# Reading a minibinder's interface with a PaaI family thioesterase

The starting design is a helical minibinder of 76 residues that lies against its target, a PaaI family thioesterase, through its second and third helices and the loop between them.

Target sequence: MTDTKDTNVVHATQAEIDARMAEKIQKAPKREEGTLYSCLDFTDPVIVGNTFTSKMKLGKFHAQPFGWLNGGATLAYAEDLSGWVSYLLLPEGKYAVGQNITAQHLRPTKAEGYLHASGEMVLVGRNSHVFNIKFTNDEGKLISLIAVTGIVVDVNRDQEQK

Starting binder sequence: MDVDELLALLEQRRRELEPFMGEMPPELARAVRILVRRAERLLEGDVFPPARTQAEGFIDQLAIILRRARRARAAA

Predicted starting complex, target first:
Amino acid sequence: MTDTKDTNVVHATQAEIDARMAEKIQKAPKREEGTLYSCLDFTDPVIVGNTFTSKMKLGKFHAQPFGWLNGGATLAYAEDLSGWVSYLLLPEGKYAVGQNITAQHLRPTKAEGYLHASGEMVLVGRNSHVFNIKFTNDEGKLISLIAVTGIVVDVNRDQEQK
Amino acid sequence: MDVDELLALLEQRRRELEPFMGEMPPELARAVRILVRRAERLLEGDVFPPARTQAEGFIDQLAIILRRARRARAAA
């Protein structure tokens, strides 16, 4: 069990991290067609130490009317990705819900190729997680900076309601 | 990358990792098997379009594990 009072949440070897993350991915709810998570079209996060990476495949779904990446798609991606990172870090029976998201959209980019996410775990506390995420395009240009605060909650609900 | 290309890459990663499976920690070896199986399932049958992206992510993770295994052996 990793102590959550430290700003660096992961003290295990990278092999232990990879093993734990794979097992949690195996237990995660299956992707459902038509959900925001599946329609955004992004890779599950890879966690290395106190950082994580992911990429979102861009297409027409992500485009604003003139073909540029819609900043709202990046916001949704940041929130879903952060939720996944928190889920992977938390013990069974817990997940994080979004409390705050702050975004700076710094450069337009076409809705094609990939949007690359590079995140840092600023705080992984018992009750809240704070992540800073840089988003770059395939050319390596900085597109957005997003900070996400999630609040840790217990999974207490009856699973009959979906 | 299309489904056939991803399947070929997944098989390549599986083959490349095989010599290391006996020398990595048992829980990591299990993780490799889980990632391979998950990627295979995402790429079989009526492939839902975002499933290709998820499978690509697991293949990328396998590549990371492989690079670390190679570095560990070379440095020893």

On binder helix 2, L28, A31, I34 and L35 follow a target helix from A15 to Q26, while R30 forms a salt bridge with target E23. Binder loop residue F48 rests against target E33 and S38. Helix 3 crosses the target's D41 to V46 stretch, pairing its E56 and D60 with target K55 and its R68 with target D18.

All structures and binding effects here are computed, not measured. Each design is compared with the parent sequence, meaning the best one so far, and every mutation is in the binder.

## 1. F58→R and I65→V

Q: Suppose F58→R and I65→V are introduced. What happens to predicted binding?

A: It probably weakens. On helix 3, F58 lies against target I25 and D44, and I65 grazes target D18. The new design cannot be placed reliably, and neither mutation can be blamed alone. The parent sequence stays.

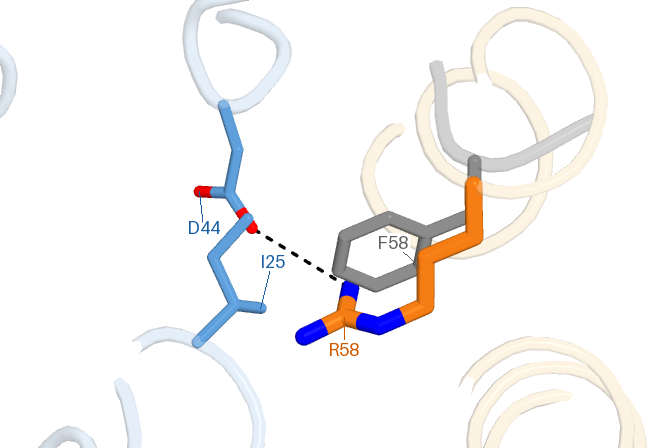
F58→R beside target I25 and D44, with the old side chain gray, the new one orange and target residues blue. Each close-up shows one of several predicted models, with close polar atoms joined by dashes; the text counts only contacts that most of the models share.

## 2. F48→W and Q54→M

Q: Do F48→W and Q54→M make the modelled association less stable?

A: Yes, it is predicted to be less stable, so neither is kept. Binder F48 meets target E33 and S38, while Q54 on helix 3 hydrogen-bonds to target R31. The new contacts are uncertain, but a bulkier ring or the missing amide could be responsible.

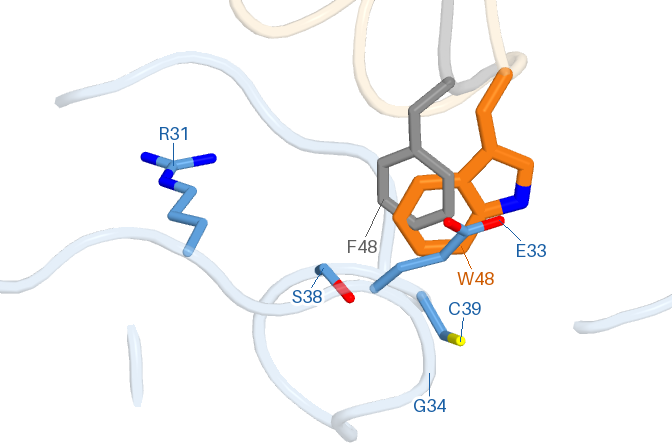
F48→W near target R31, E33 and S38.

## 3. Q54→Y and D60→Q

Q: What happens to computed binding if we go with Q54→Y and D60→Q?

A: It is expected to get weaker, and both are dropped. Tyrosine replaces the amide that bonds to target R31, and glutamine removes the charge that pairs with target K55. Either could matter, though no dependable structure shows how.

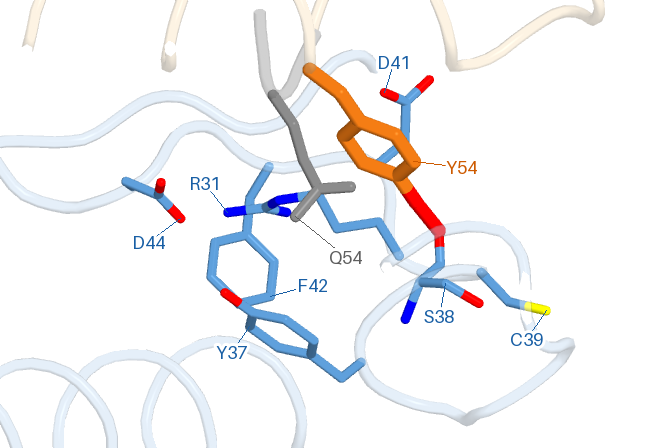
Q54→Y among target R31, S38, D41 and D44.

## 4. F48→N and Q54→A

Q: Do F48→N and Q54→A cost us any predicted binding?

A: Yes, some binding is predicted to be lost. The binder gives up both its ring against target E33 and S38 and its hydrogen-bonding group for target R31. Their effects cannot be separated, and the resulting pose is unclear. The parent sequence stands.

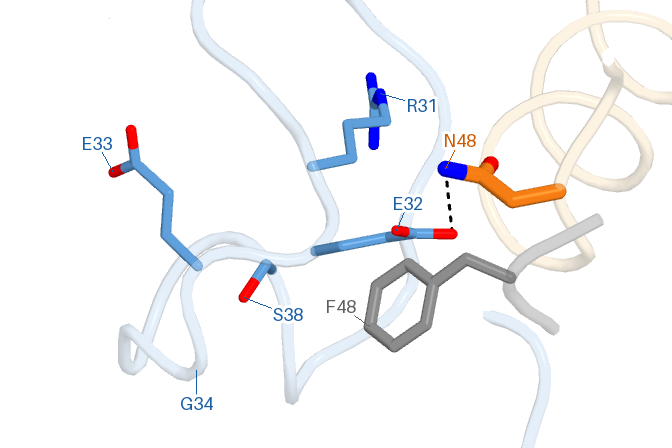
F48→N beside target R31, E33 and S38.

## 5. P50→S

Q: In which direction does P50→S push modelled binding?

A: Upward, by prediction, and S50 joins the parent sequence. Near the start of helix 3, proline contacts target S38 and D41, and serine still sits against D41. A small polar side chain may suit that acidic neighbour, although the contacts offer no clear explanation.

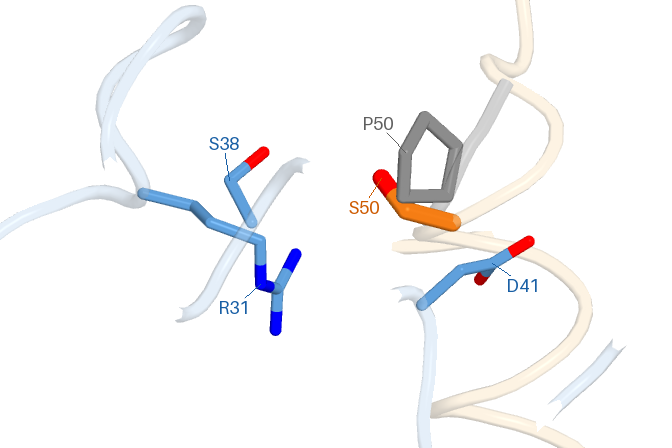
P50→S with target R31, S38 and D41.

## 6. F48→E and T53→G

Q: Suppose the binder takes on F48→E and T53→G. How does predicted binding respond?

A: It probably weakens greatly, so neither carries forward. Binder F48 touches target E33, and T53 on helix 3 nestles against target D41, F42 and T43, hydrogen-bonding to D41. No trustworthy pose emerges. Glutamate might repel target E33, while glycine removes a side chain and may loosen the helix.

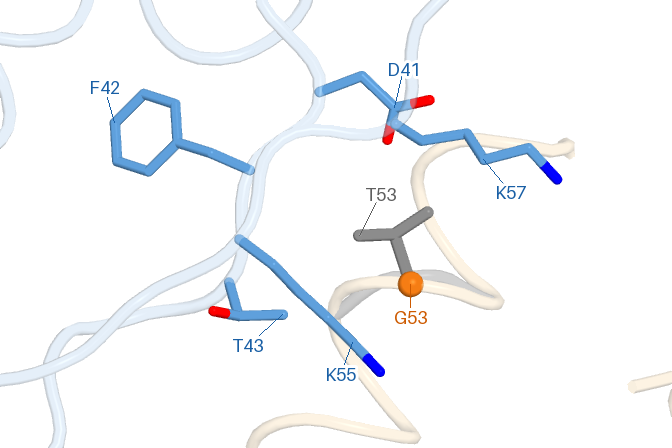
T53→G, overlaid on the parent's pose, near target D41, F42 and T43.

## 7. R71→Q

Q: Does R71→Q make the computed association less stable?

A: No, predicted stability is about the same. Neither side chain makes a lasting target contact from this spot late in helix 3, which probably explains the indifference. The parent sequence keeps R71.

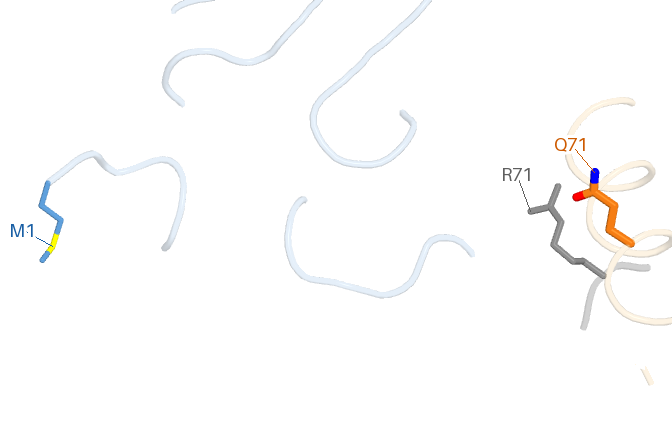
R71→Q shown with target M1.

## 8. Q54→M

Q: What happens to modelled binding if we go with Q54→M alone?

A: It is predicted to get much weaker, so Q54 stays. In the current parent sequence, this glutamine leans on target R31 and hydrogen-bonds to target D44. Methionine's placement is unresolved, but it is similar in size and lacks the amide, suggesting that these charged neighbours favor a polar partner.

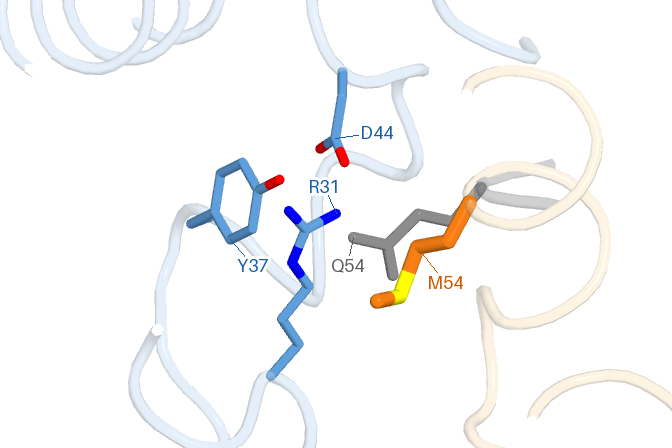
Q54→M near target R31, Y37 and D44.

## 9. L35→V

Q: Does L35→V cost us anything in computed binding?

A: Yes, the predicted loss is large, and L35 remains. This helix 2 leucine contacts target A22. Valine is shorter and less comfortable in a helix, so it may disturb the binder's own packing as well as the interface. Its contacts cannot be assigned.

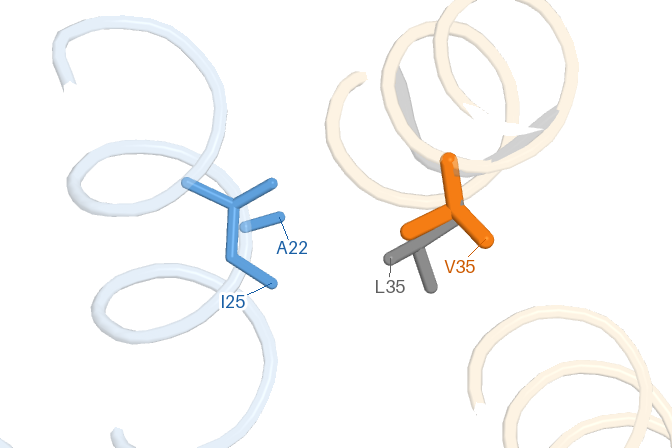
L35→V, overlaid on the parent's pose, beside target A22 and I25.

## 10. F48→S

Q: In which direction does F48→S push predicted binding?

A: Downward, as computed, so F48 is retained. Serine is probably too small to replace the ring against target E33, though its position is uncertain. This single mutation suggests that the loop phenylalanine contributes in its own right.

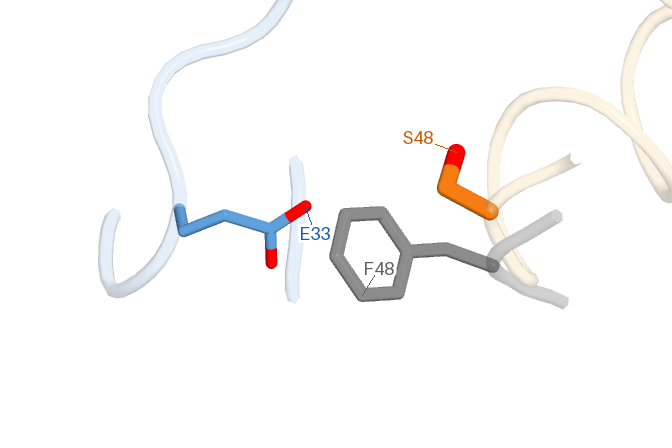
F48→S next to target E33.

## 11. Q61→S and R71→K

Q: Suppose Q61→S and R71→K are introduced. What becomes of modelled binding?

A: It likely weakens a great deal, and both are discarded. On helix 3, Q61 lies against target V46, whereas R71 has no regular target partner. Lost reach at position 61 is the likelier cause, but the mutations come together and give no reliable pose.

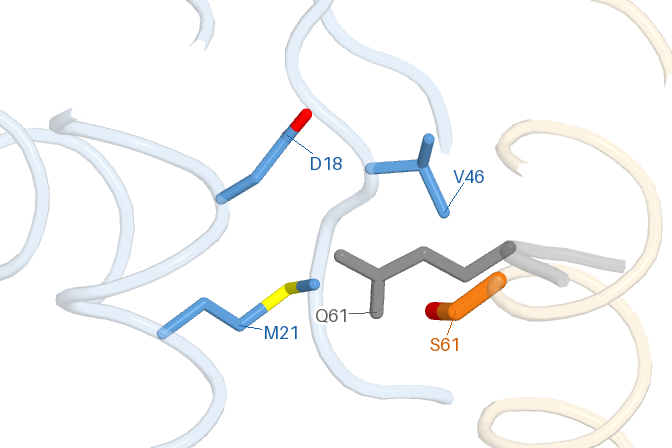
Q61→S with target D18, M21 and V46.

## 12. E56→L

Q: Does E56→L make the modelled association less stable?

A: Yes, it is predicted to be far less stable, so E56 stays. This helix 3 glutamate lies along target K55, forms a salt bridge with it and hydrogen-bonds to target Y114. Wherever leucine settles, it can make neither polar interaction, which plausibly explains the drop.

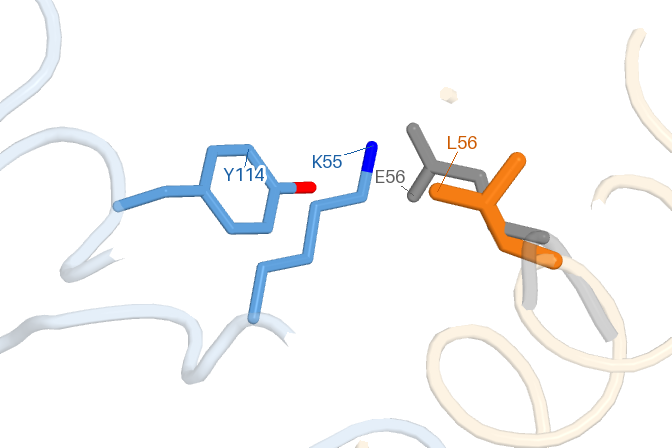
E56→L beside target K55 and Y114.

## 13. Q61→K

Q: What happens to computed binding if we go with Q61→K?

A: It is expected to get much weaker, and Q61 is kept. Lysine should be long enough to reach target V46 as glutamine does, yet the design has no well-defined placement. Length alone seems insufficient, and the neutral amide may matter.

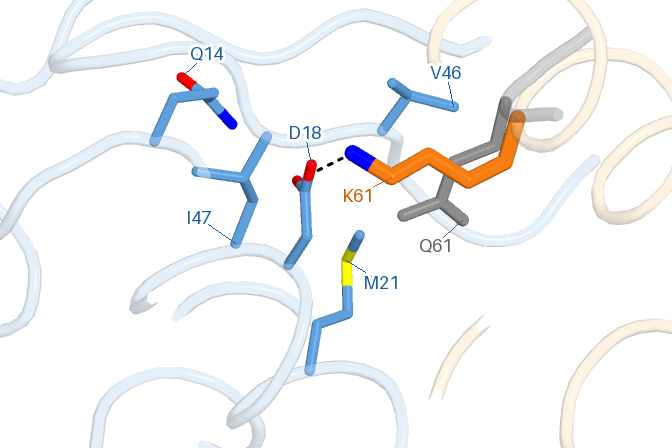
Q61→K among target D18, M21 and V46.

## 14. T53→I

Q: Does T53→I cost us any predicted binding?

A: No, it is predicted to gain binding, and I53 enters the parent sequence. Isoleucine keeps threonine's contacts with target D41, F42 and T43 but gives up the hydrogen bond to D41. Binder L35 also loses touch with target A22. Fuller nonpolar packing at position 53 may outweigh both losses.

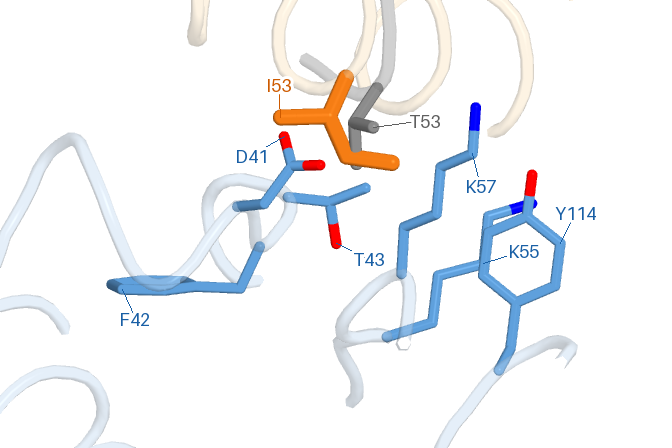
T53→I against target D41, F42 and T43.

## 15. P49→A and D60→E

Q: In which direction do P49→A and D60→E push modelled binding?

A: Sharply downward, by prediction, so neither is adopted. Binder P49 begins helix 3 against target E33, and D60 pairs with target K55. Alanine may relax the helix's start, or the longer glutamate may misplace its charge. With two mutations and an unsettled pose, the cause stays open.

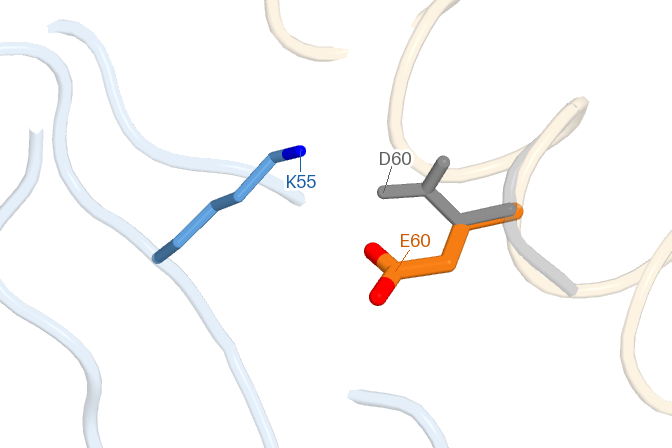
D60→E, overlaid on the parent's pose, beside target K55.

## 16. L28→A and F58→Q

Q: Suppose L28→A and F58→Q are introduced. What happens to predicted binding?

A: It likely improves greatly, and both join the parent sequence. Binder L28 rests on target A15 and D18, whereas A28 only brushes A15. Q58 merely skims target I25 and D44, where F58 sits firmly.

Elsewhere, binder E27 trades target A19 for A15 and E16, and binder A31 gains target D18. Binder S50 loses contact with target S38, and Q54 loses its hydrogen bond to target D44. Less bulk may let the helices settle better, but neither mutation can take the credit alone.

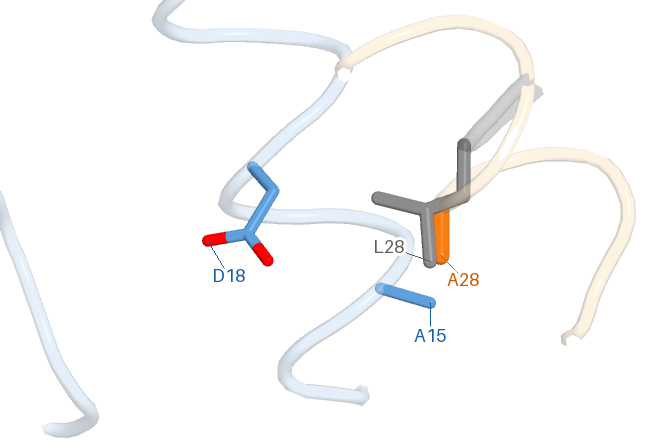
L28→A near target A15 and D18.

## 17. R68→T

Q: Does R68→T make the computed association less stable?

A: Yes, predicted stability falls steeply, so R68 stays. From helix 3, arginine reaches target Q14 and forms a salt bridge with target D18, while threonine holds no lasting contact. Binder A31 also loses target A19. Binder Q58 gains a hydrogen bond to target D44, and I64 meets target V46 and V48, but these apparently cannot compensate.

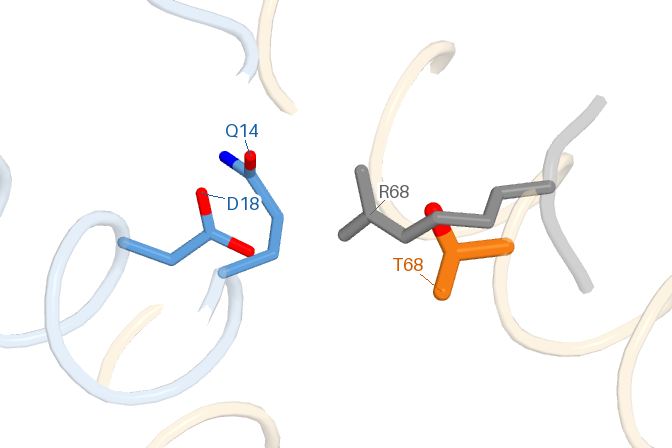
R68→T with target Q14 and D18.

## 18. R68→Q

Q: What happens to modelled binding if we go with R68→Q?

A: It is predicted to get much weaker, leaving the parent sequence unchanged. Glutamine only grazes target Q14, D18 and V48, with no charge to pair with D18. Binder I64 gains target V46, but binder R38 loses its salt bridge to target D44. Position 68 seems to need arginine's reach and charge.

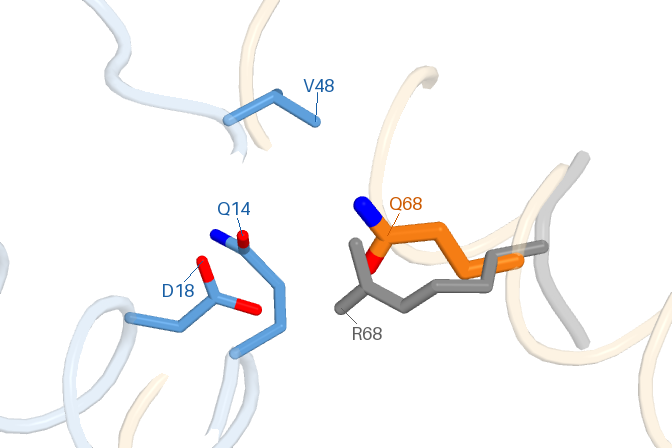
R68→Q near target Q14, D18 and V48.

## 19. D60→Y

Q: Does D60→Y cost us anything in computed binding?

A: Yes, a large loss is predicted, and D60 is kept. Tyrosine exchanges the salt bridge with target K55 for contact with target V46, which binder I64 now also meets. Binder R38 swaps its bridge to target D44 for a hydrogen bond to the backbone of target I25, and binder A31 leaves target A19. The added packing appears a poor substitute for the charge pairs.

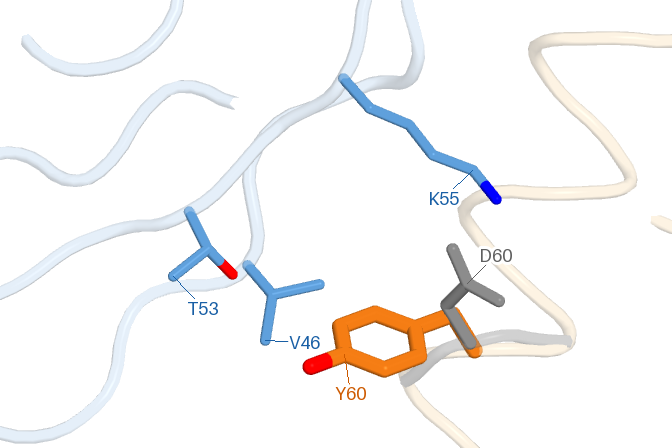
D60→Y among target V46, T53 and K55.

## The best design and what the target wants

Design 16 is the best overall. It carries L28→A, P50→S, T53→I and F58→Q, and is predicted to bind far better than the start, through a confidently modelled interface.

Final binder sequence: MDVDELLALLEQRRRELEPFMGEMPPEAARAVRILVRRAERLLEGDVFPSARIQAEGQIDQLAIILRRARRARAAA

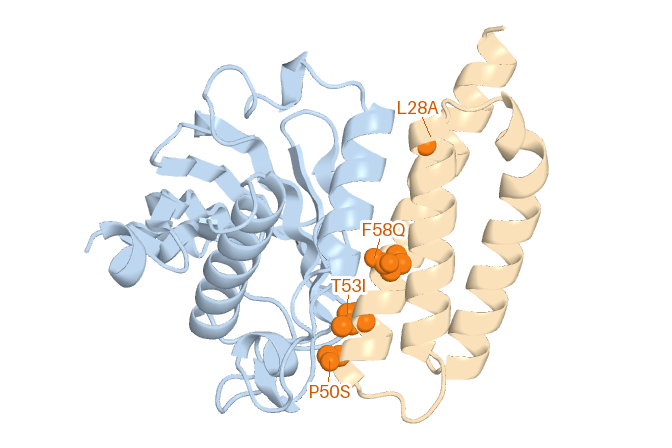
The whole final complex, with the target pale blue, the binder pale orange and side chains that differ from the start as orange spheres.

The predictions favor well-placed charges on binder helix 3: E56 for target K55 and Y114, D60 for target K55, and R68 for target D18. They also favor neutral amides at binder Q54 and Q61, facing target R31 and V46, and a branched nonpolar I53 against target D41, F42 and T43. Nearby, they prefer a small S50 and the F48 ring beside target E33.

On binder helix 2, the favored design places A31, I34 and L35 along the target helix, with R30 and R38 pairing with target E23 and D44, though of these only L35 is tested by mutation. Smaller side chains at binder positions 28 and 58 are favored as a pair, and position 71 tolerates glutamine.

The predictions argue against removing the charge at binder positions 56, 60 or 68, shrinking L35 or F48, making position 54 nonpolar, or putting lysine at position 61.